# Remodelling a minibinder against a helix-hairpin-helix protein

The surface covered by this binder was a patch of helix and loop on a helix-hairpin-helix domain-containing protein from Bacillota. Tyrosine, methionine and alanine side chains offered nonpolar packing, with charged residues around them. The binder, 82 residues long, met this patch with its second and third helices and the loop between them.

Target sequence: MTPPDESGPAAGAQGEPAEETAPPAPGDQAVEEEAASFRLDPNTASYEELQTLPGIGPVLAARIIEYRETMGKFRTIDDLLAVKGIGEKTLAKIRPYLVIKE

Starting binder: NLRRALRRLRALIDRGRANPKYRDEVKGYEKYYRRFYRILRRAENGEDDDDDLDDGGSIEEDYRWAFRASKMFIPRLRALLN

Folding the sequences together gives this model.
């Protein structure tokens, strides 16, 4: 049976959209999407937010902030390699959690 | 090696200082150059002082950082001055 009625109105996407889908928590390993939702901009992230990145503790977070204050801003994510203590391995770990907004 | 990279970086910094348009940006490069030069001196004279408090790094890590950062700064500063 193909109930063709789409039941029209039942779809009430009642105008208030938005939100709703209940939990925007996609819930799973959509790490890339959640990482995009939670991505940090190294140019604006706070000292505490930077410490949420894997491998970034208080010393590295302070150095990230010092770099952006001294050199201006990070222009690309690769600019983080110039921060003492952040090498290629650390950058590869944190890159999925970073974004540079203009 | 770090010595050669720093000679190149210094030359670019000096050219940028001569042009007032780049003065602020060059100041940042100069501050980092001084840190890299201290690392080079320590590597050549042999010694970890307490300057590297608790970086979690050794002089070997500091040298590696200074070399990597200098290699990144050289082409950026060249592009800025071109």
């Amino acid at each position: 049976m193909t109930p063709p009625d789409e039941s029209g109105p039942a779809a009430g996407a009642q105008g208030e959209p938005a939100e709703e889908t209940a939990p925007p928590a996609p819930g799973d390993q959509a790490v890339e999407e959640e990482a995009a939702s939670f991505r940090l901009d190294p140019n604006t992230a706070s000292y505490e937010e930077l410490q949420t990145l894997p491998g970034i503790g208080p010393v590295l977070a302070a150095r990230i902030i010092e770099y952006r204050e001294t050199m201006g801003k990070f222009r690309t994510i690769d600019d983080l390699l110039a921060v003492k203590g952040i090498g290629e391995k650390t950058l590869a770990k944190i890159r999925p959690y970073l974004v540079i907004k203009e | 090696n770090l010595r050669r990279a720093l000679r190149r970086l210094r030359a670019l910094i000096d050219r940028g200082r001569a042009n007032p348009k780049y003065r602020d940006e060059v100041k940042g490069y100069e501050k980092y150059y001084r840190r890299f030069y201290r690392i080079l001196r320590r590597a050549e004279n042999g010694e970890d002082d307490d300057d590297d408090l608790d970086d979690g790094g050794s002089i070997e890590e500091d040298y590696r950082w200074a070399f990597r950062a200098s290699k990144m700064f050289i082409p950026r500063l060249r592009a800025l001055l071109n």

Every structure and binding outcome described here was computed rather than measured. Each step made substitutions in the best binder so far, called the reference, and was judged against it.

## Step 1. Binder position 28

Incorporating glycine 28 to phenylalanine sharply reduced predicted affinity. The glycine, in helix 2, had just grazed the target's Thr70 and Met71, and the variant could not be placed reliably. The helix probably lay too close to the target to admit a ring.

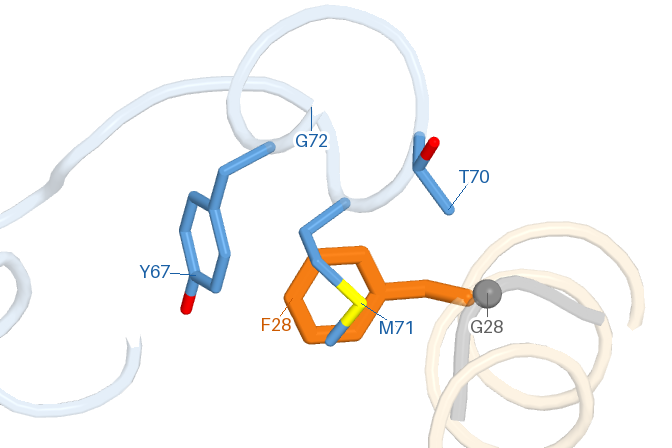
Glycine 28 to phenylalanine, overlaid on the earlier pose near target Tyr67, Thr70 and Met71, with the old residue gray, the new orange and the target's residues blue. These views use one predicted model apiece and draw its polar contacts as dashes; the text follows the consensus of the predictions, so the two can differ.

## Step 2. Binder position 73

When the binder took on phenylalanine 73 to valine, the result was a large loss of predicted binding. From helix 3, the ring had packed against the target's Tyr67, Met71 and Ala82. Valine gave no dependable pose, presumably being too short to span those three residues.

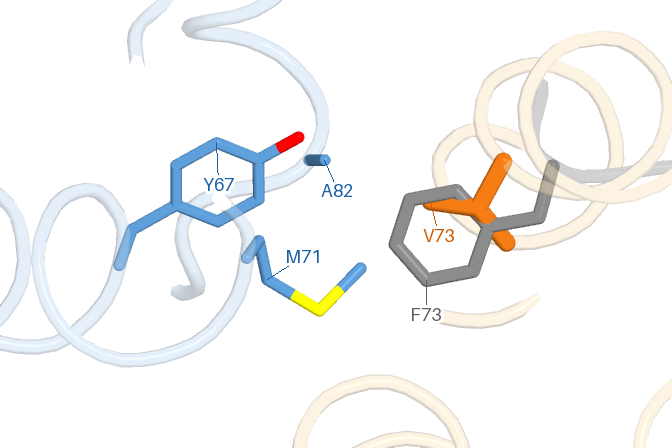
Phenylalanine 73 to valine, with target Tyr67, Met71 and Ala82.

## Step 3. Binder position 62

Once aspartate 62 was changed to tryptophan, the binder was predicted to grip far more loosely. The aspartate, in helix 3, had formed a salt bridge with the target's Lys84. The variant's placement was uncertain, suggesting that a bulky ring suited this polar spot poorly.

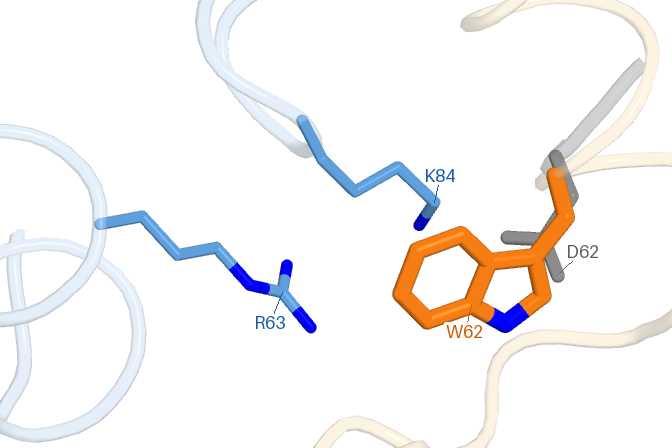
Aspartate 62 to tryptophan, with target Arg63 and Lys84.

## Step 4. Binder positions 65 and 72

Tryptophan 65 to tyrosine and methionine 72 to tyrosine, both in helix 3, together seemed unfavorable to predicted binding. Tyr65 kept the hydrogen bond to the target's Ala82 backbone and the packing on Lys84, but lost Val83. Tyr72 gave up packing on the target's Leu81 and Ala82 and hydrogen-bonded to Asp78 and Asp79. Either loss of nonpolar contact could have been responsible.

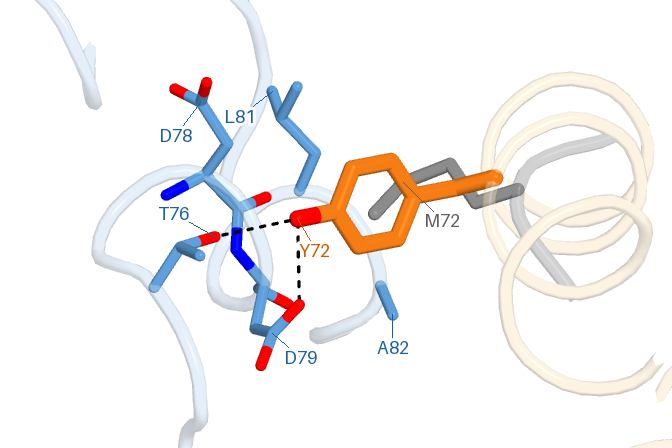
Methionine 72 to tyrosine, with target Asp78, Asp79, Leu81 and Ala82.

## Step 5. Binder position 72

Carrying methionine 72 to isoleucine, the binder improved in predicted binding and became the reference. Isoleucine packed on the same target residues, Asp79, Leu81 and Ala82, perhaps fitting better as a compact, less flexible side chain. Elsewhere, binder Arg76 gained hydrogen bonds to the backbone of target Met71 and Lys73, while binder Asp55 lost its salt bridge to Lys84.

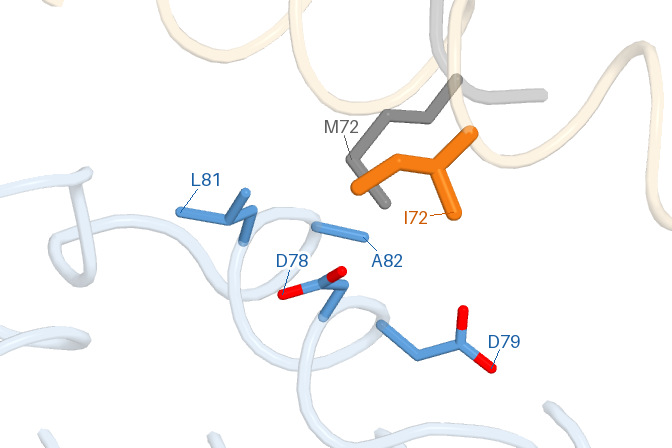
Methionine 72 to isoleucine, with target Asp79, Leu81 and Ala82.

## Step 6. Binder positions 32 and 56

Introducing tyrosine 32 to serine with glycine 56 to glutamate greatly lowered predicted affinity. Tyr32, in helix 2, had rested on the target's Thr70 and Met71, while Gly56, in the loop, only brushed Lys84. No trustworthy complex emerged. Losing the ring was a plausible cause, but the two substitutions were not separated.

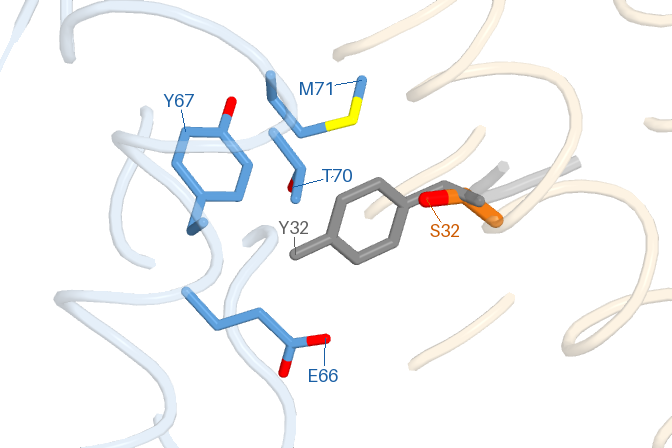
Tyrosine 32 to serine, with target Tyr67, Thr70 and Met71.

## Step 7. Binder position 31

With lysine 31 changed to tyrosine, the result was essentially no change in predicted binding, and the reference stood. The lysine, in helix 2, had formed a salt bridge with the target's Glu66 and packed on Thr70. Tyrosine hydrogen-bonded to Glu66 and packed on both, apparently an even exchange.

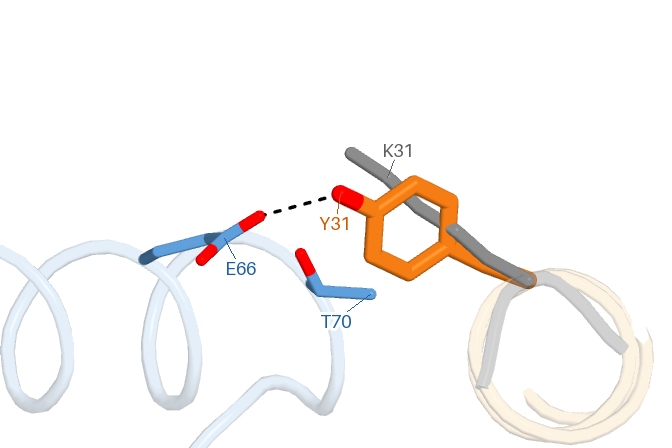
Lysine 31 to tyrosine, with target Glu66 and Thr70.

## Step 8. Binder position 31

Once lysine 31 became glutamine, the modelled grip was looser than that of the reference. Glutamine still packed on the target's Thr70 but, unlike tyrosine, offered nothing in place of the salt bridge to Glu66, which probably explained the difference.

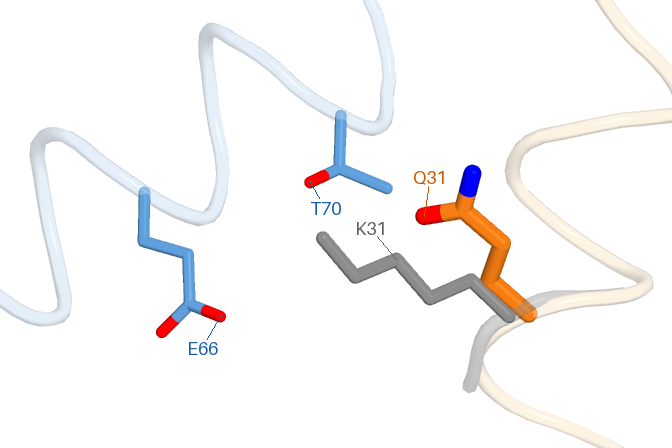
Lysine 31 to glutamine, with target Glu66 and Thr70.

## Step 9. Binder positions 35 and 56

Arginine 35 to lysine, paired with glycine 56 to tyrosine, appeared detrimental to computed binding. Arg35, in helix 2, had made a salt bridge with the target's Glu66, which the shorter lysine scarcely reached. Tyr56 found no lasting contact. Keeping the charge had not kept the bridge, although either substitution might have caused the decline.

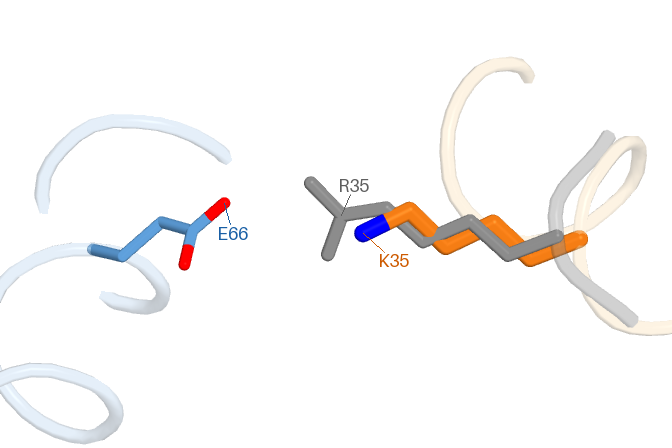
Arginine 35 to lysine, with target Glu66.

## Step 10. Binder positions 32 and 68

Carrying tyrosine 32 to asparagine and arginine 68 to histidine, the binder was impaired in predicted binding. Asn32 kept only a faint touch on the target's Met71. Arg68, in helix 3, had packed on target Leu81 and hydrogen-bonded to the backbone of Leu81 and Ile86; histidine bonded to Glu88 instead. Binder Trp65 gained packing on Ala82, but binder Arg35 and Asp62 lost their salt bridges. With so much shifting, neither substitution could be singled out.

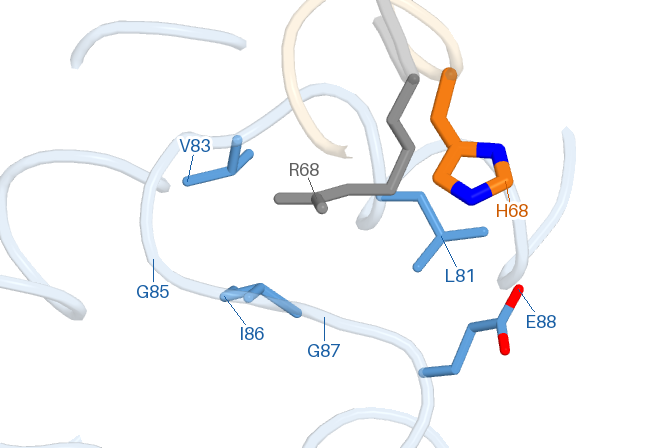
Arginine 68 to histidine, with target Leu81, Ile86 and Glu88.

## Step 11. Binder position 65

Incorporating tryptophan 65 to glutamate cut predicted affinity steeply. The indole had hydrogen-bonded to the target's Ala82 backbone and lain against Lys84, whereas glutamate made only a backbone hydrogen bond to Gly85. Binder Ile72 also lost its packing on Ala82, and binder Arg76 its bonds to Tyr67 and Met71. The large ring seemed to help seat the whole helix.

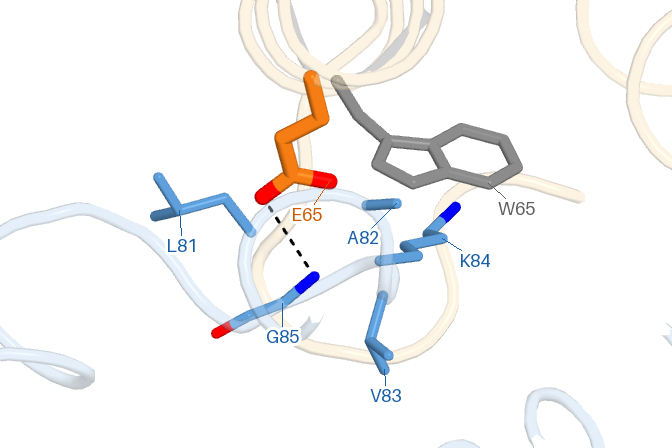
Tryptophan 65 to glutamate, with target Ala82, Lys84 and Gly85.

## Step 12. Binder position 31

When the binder took on lysine 31 to arginine, a large loss of computed binding followed. Though still positive, arginine lost the bridge to the target's Glu66 and hardly met Thr70, and binder Ile72 slipped off Asp79. Geometry apparently mattered more than charge, though these contacts did not fully explain so large a drop.

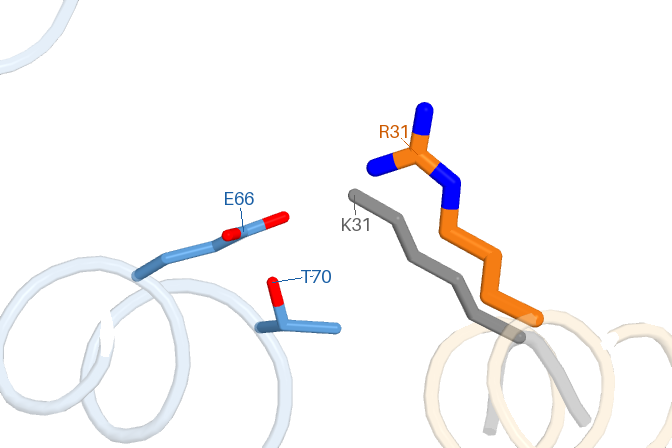
Lysine 31 to arginine, with target Glu66 and Thr70.

## Step 13. Binder position 25

Once glutamate 25 was changed to proline, the binder was expected to hold the target less tightly. In this reference the glutamate only skimmed the target's Arg75, and proline made no stable contact. Proline, lacking a backbone amide hydrogen, may have disturbed helix 2, and it also removed a charge complementary to Arg75.

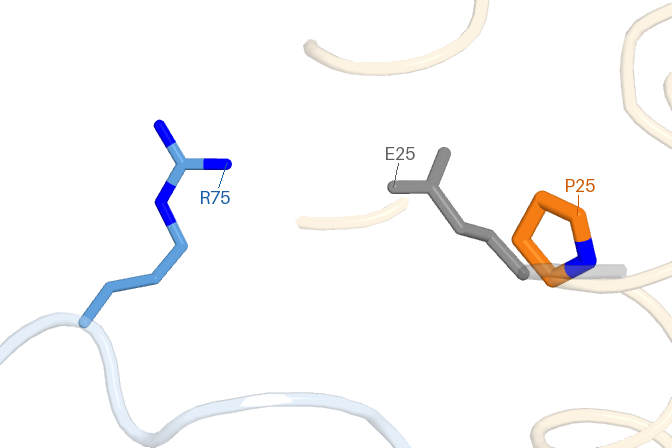
Glutamate 25 to proline, with target Arg75.

## Step 14. Binder positions 52 and 76

Aspartate 52 to glutamate with arginine 76 to methionine proved favorable to predicted binding, and both were carried forward. Position 52, in the loop, had no steady contact before or after. Arg76, in helix 3, had hydrogen-bonded to the target's Tyr67, Met71 and Lys73 and formed a salt bridge with Asp79, but it also pressed against the like-charged Arg75. Methionine touched Tyr67, Arg75 and Asp79 only lightly, and binder Ile72 lost its packing on Asp79.

Contacts were therefore lost as the prediction improved. Relief of repulsion from the target's Arg75 was one possible reason, but neither substitution was tested alone.

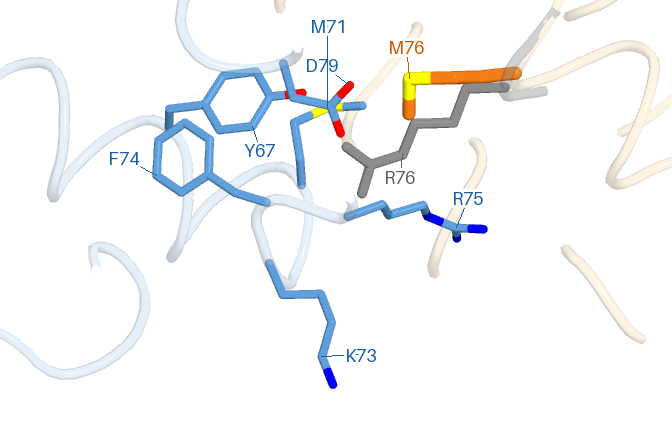
Arginine 76 to methionine, with target Tyr67, Met71, Lys73, Arg75 and Asp79.

## Step 15. Binder position 62

Carrying aspartate 62 to serine, the binder was about unchanged in predicted binding, so the aspartate stayed. Serine replaced the salt bridge to the target's Lys84 with a hydrogen bond. Set beside the tryptophan of step 3, this suggested that a small polar partner was enough, charged or not.

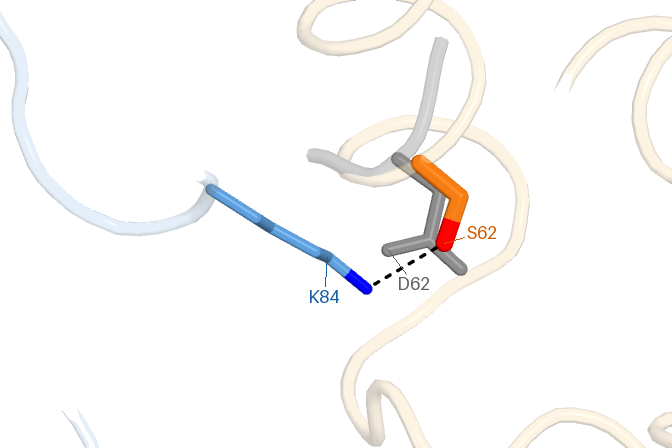
Aspartate 62 to serine, with target Lys84.

## Step 16. Binder position 68

Introducing arginine 68 to phenylalanine markedly weakened predicted affinity. Arginine had packed on the target's Leu81 while hydrogen-bonding to the backbone of Leu81 and Ile86. The variant had no convincing pose, probably because a phenyl ring cannot donate hydrogen bonds to exposed backbone carbonyls.

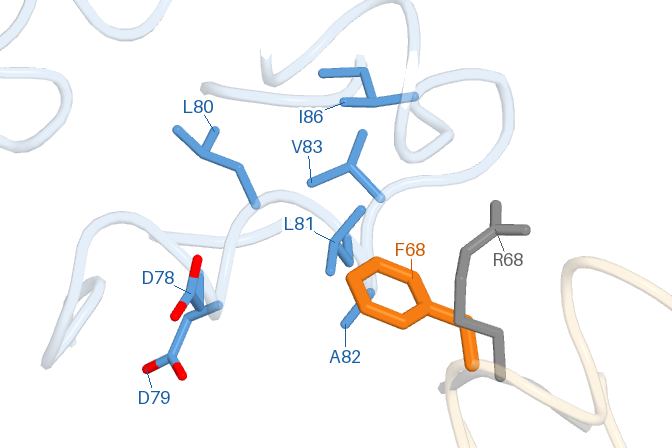
Arginine 68 to phenylalanine, overlaid on the earlier pose near target Leu81 and Ile86.

## Step 17. Binder position 31

When the current reference took on lysine 31 to tyrosine, the result was better predicted binding, and this variant became the reference. As in step 7, tyrosine hydrogen-bonded to the target's Glu66 and packed on Glu66 and Thr70. This time, however, the lysine it replaced had only been packing on Thr70. With no salt bridge to surrender, the same contacts apparently became a net gain.

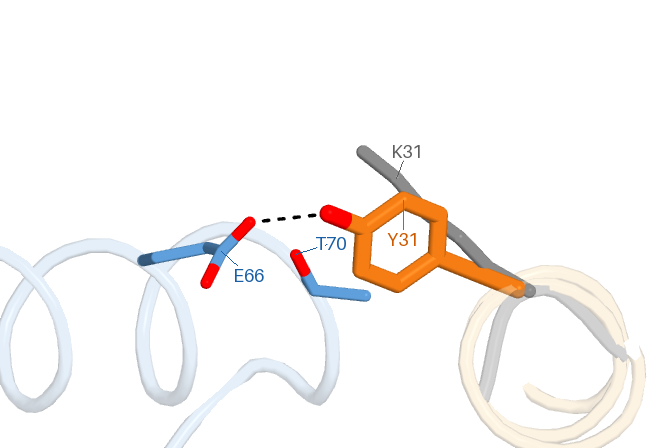
Lysine 31 to tyrosine, with target Glu66 and Thr70.

## Step 18. Binder position 76

Once methionine 76 became phenylalanine, the modelled grip was much looser. Light contacts with the target's Tyr67, Arg75 and Asp79 gave way to equally light ones with Thr76 and Asp79, which hardly explained the loss. Being uncharged was not sufficient here, and a rigid ring may have fitted less well than a flexible chain.

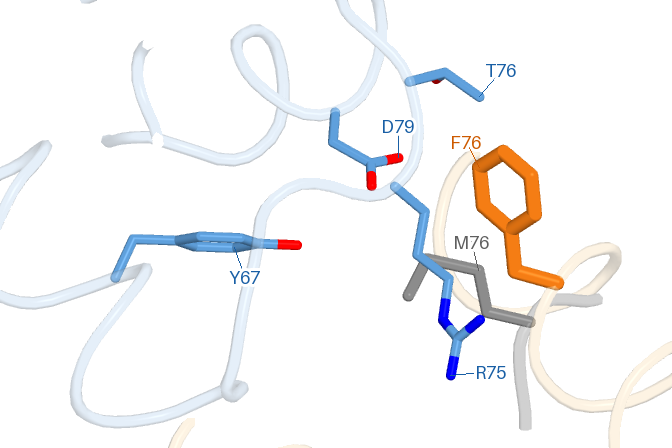
Methionine 76 to phenylalanine, with target Tyr67, Arg75, Thr76 and Asp79.

## Step 19. Binder position 32

Tyrosine 32 to lysine appeared strongly unfavorable to predicted binding. The ring had covered the target's Tyr67, Thr70 and Met71, and without it the binder could not be positioned with any certainty. This single substitution supported what steps 6 and 10 had suggested, that this largely nonpolar surface preferred a broad ring to a polar or charged chain.

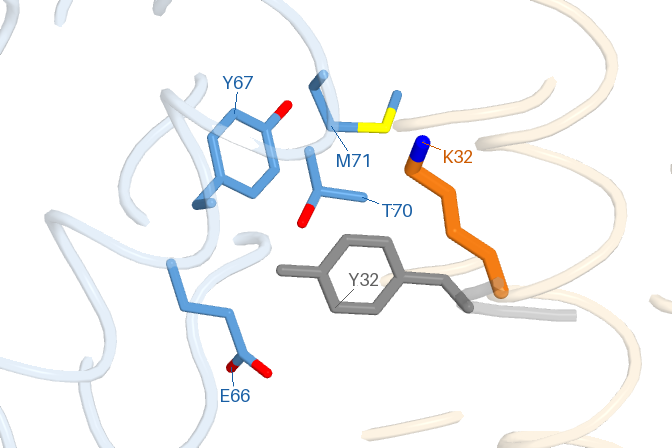
Tyrosine 32 to lysine, overlaid on the earlier pose near target Tyr67, Thr70 and Met71.

## What this target wants from a binder

The best design came from step 17. It carried lysine 31 to tyrosine, aspartate 52 to glutamate, methionine 72 to isoleucine and arginine 76 to methionine. Its interface was modelled with confidence, and its predicted binding was far better than that of the starting design.

Final binder: NLRRALRRLRALIDRGRANPKYRDEVKGYEYYYRRFYRILRRAENGEDDDDELDDGGSIEEDYRWAFRASKIFIPMLRALLN

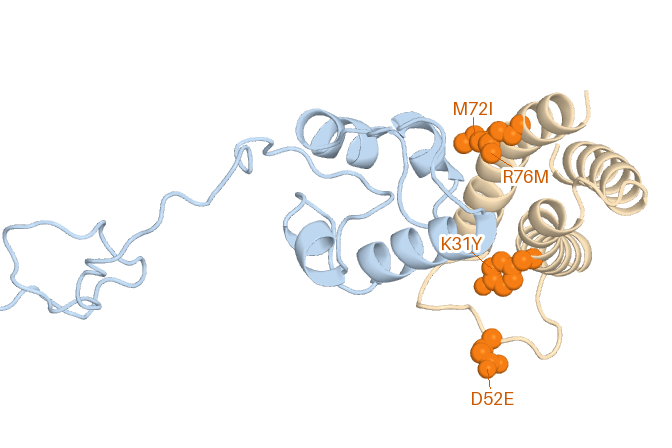
The final complex, with the target pale blue, the binder pale orange and the side chains that differ from the start as orange spheres.

The predictions favored aromatic rings at binder positions 32 and 73, over the target's Tyr67 and Met71, and compact isoleucine at 72, against Leu81 and Ala82. Binder Tyr29 and Ala69 added packing but were never varied. Along the target's Leu81 to Ile86 stretch, the preference was for side chains that both packed and hydrogen-bonded to backbone, namely binder Trp65 and Arg68.

Around this core, the models favored binder Tyr31 and Arg35 engaging the target's Glu66, and a small polar residue at 62 facing Lys84. Binder Asp55, also untested, bridged to target Arg63 and Lys84. At binder position 76, methionine was preferred to phenylalanine and, with less certainty, to an arginine beside the target's Arg75.

The predictions argued against bulky rings at binder positions 28, 62, 68 and 76, proline at 25, glutamine or arginine at 31, and smaller or charged replacements for the rings at 32, 65 and 73.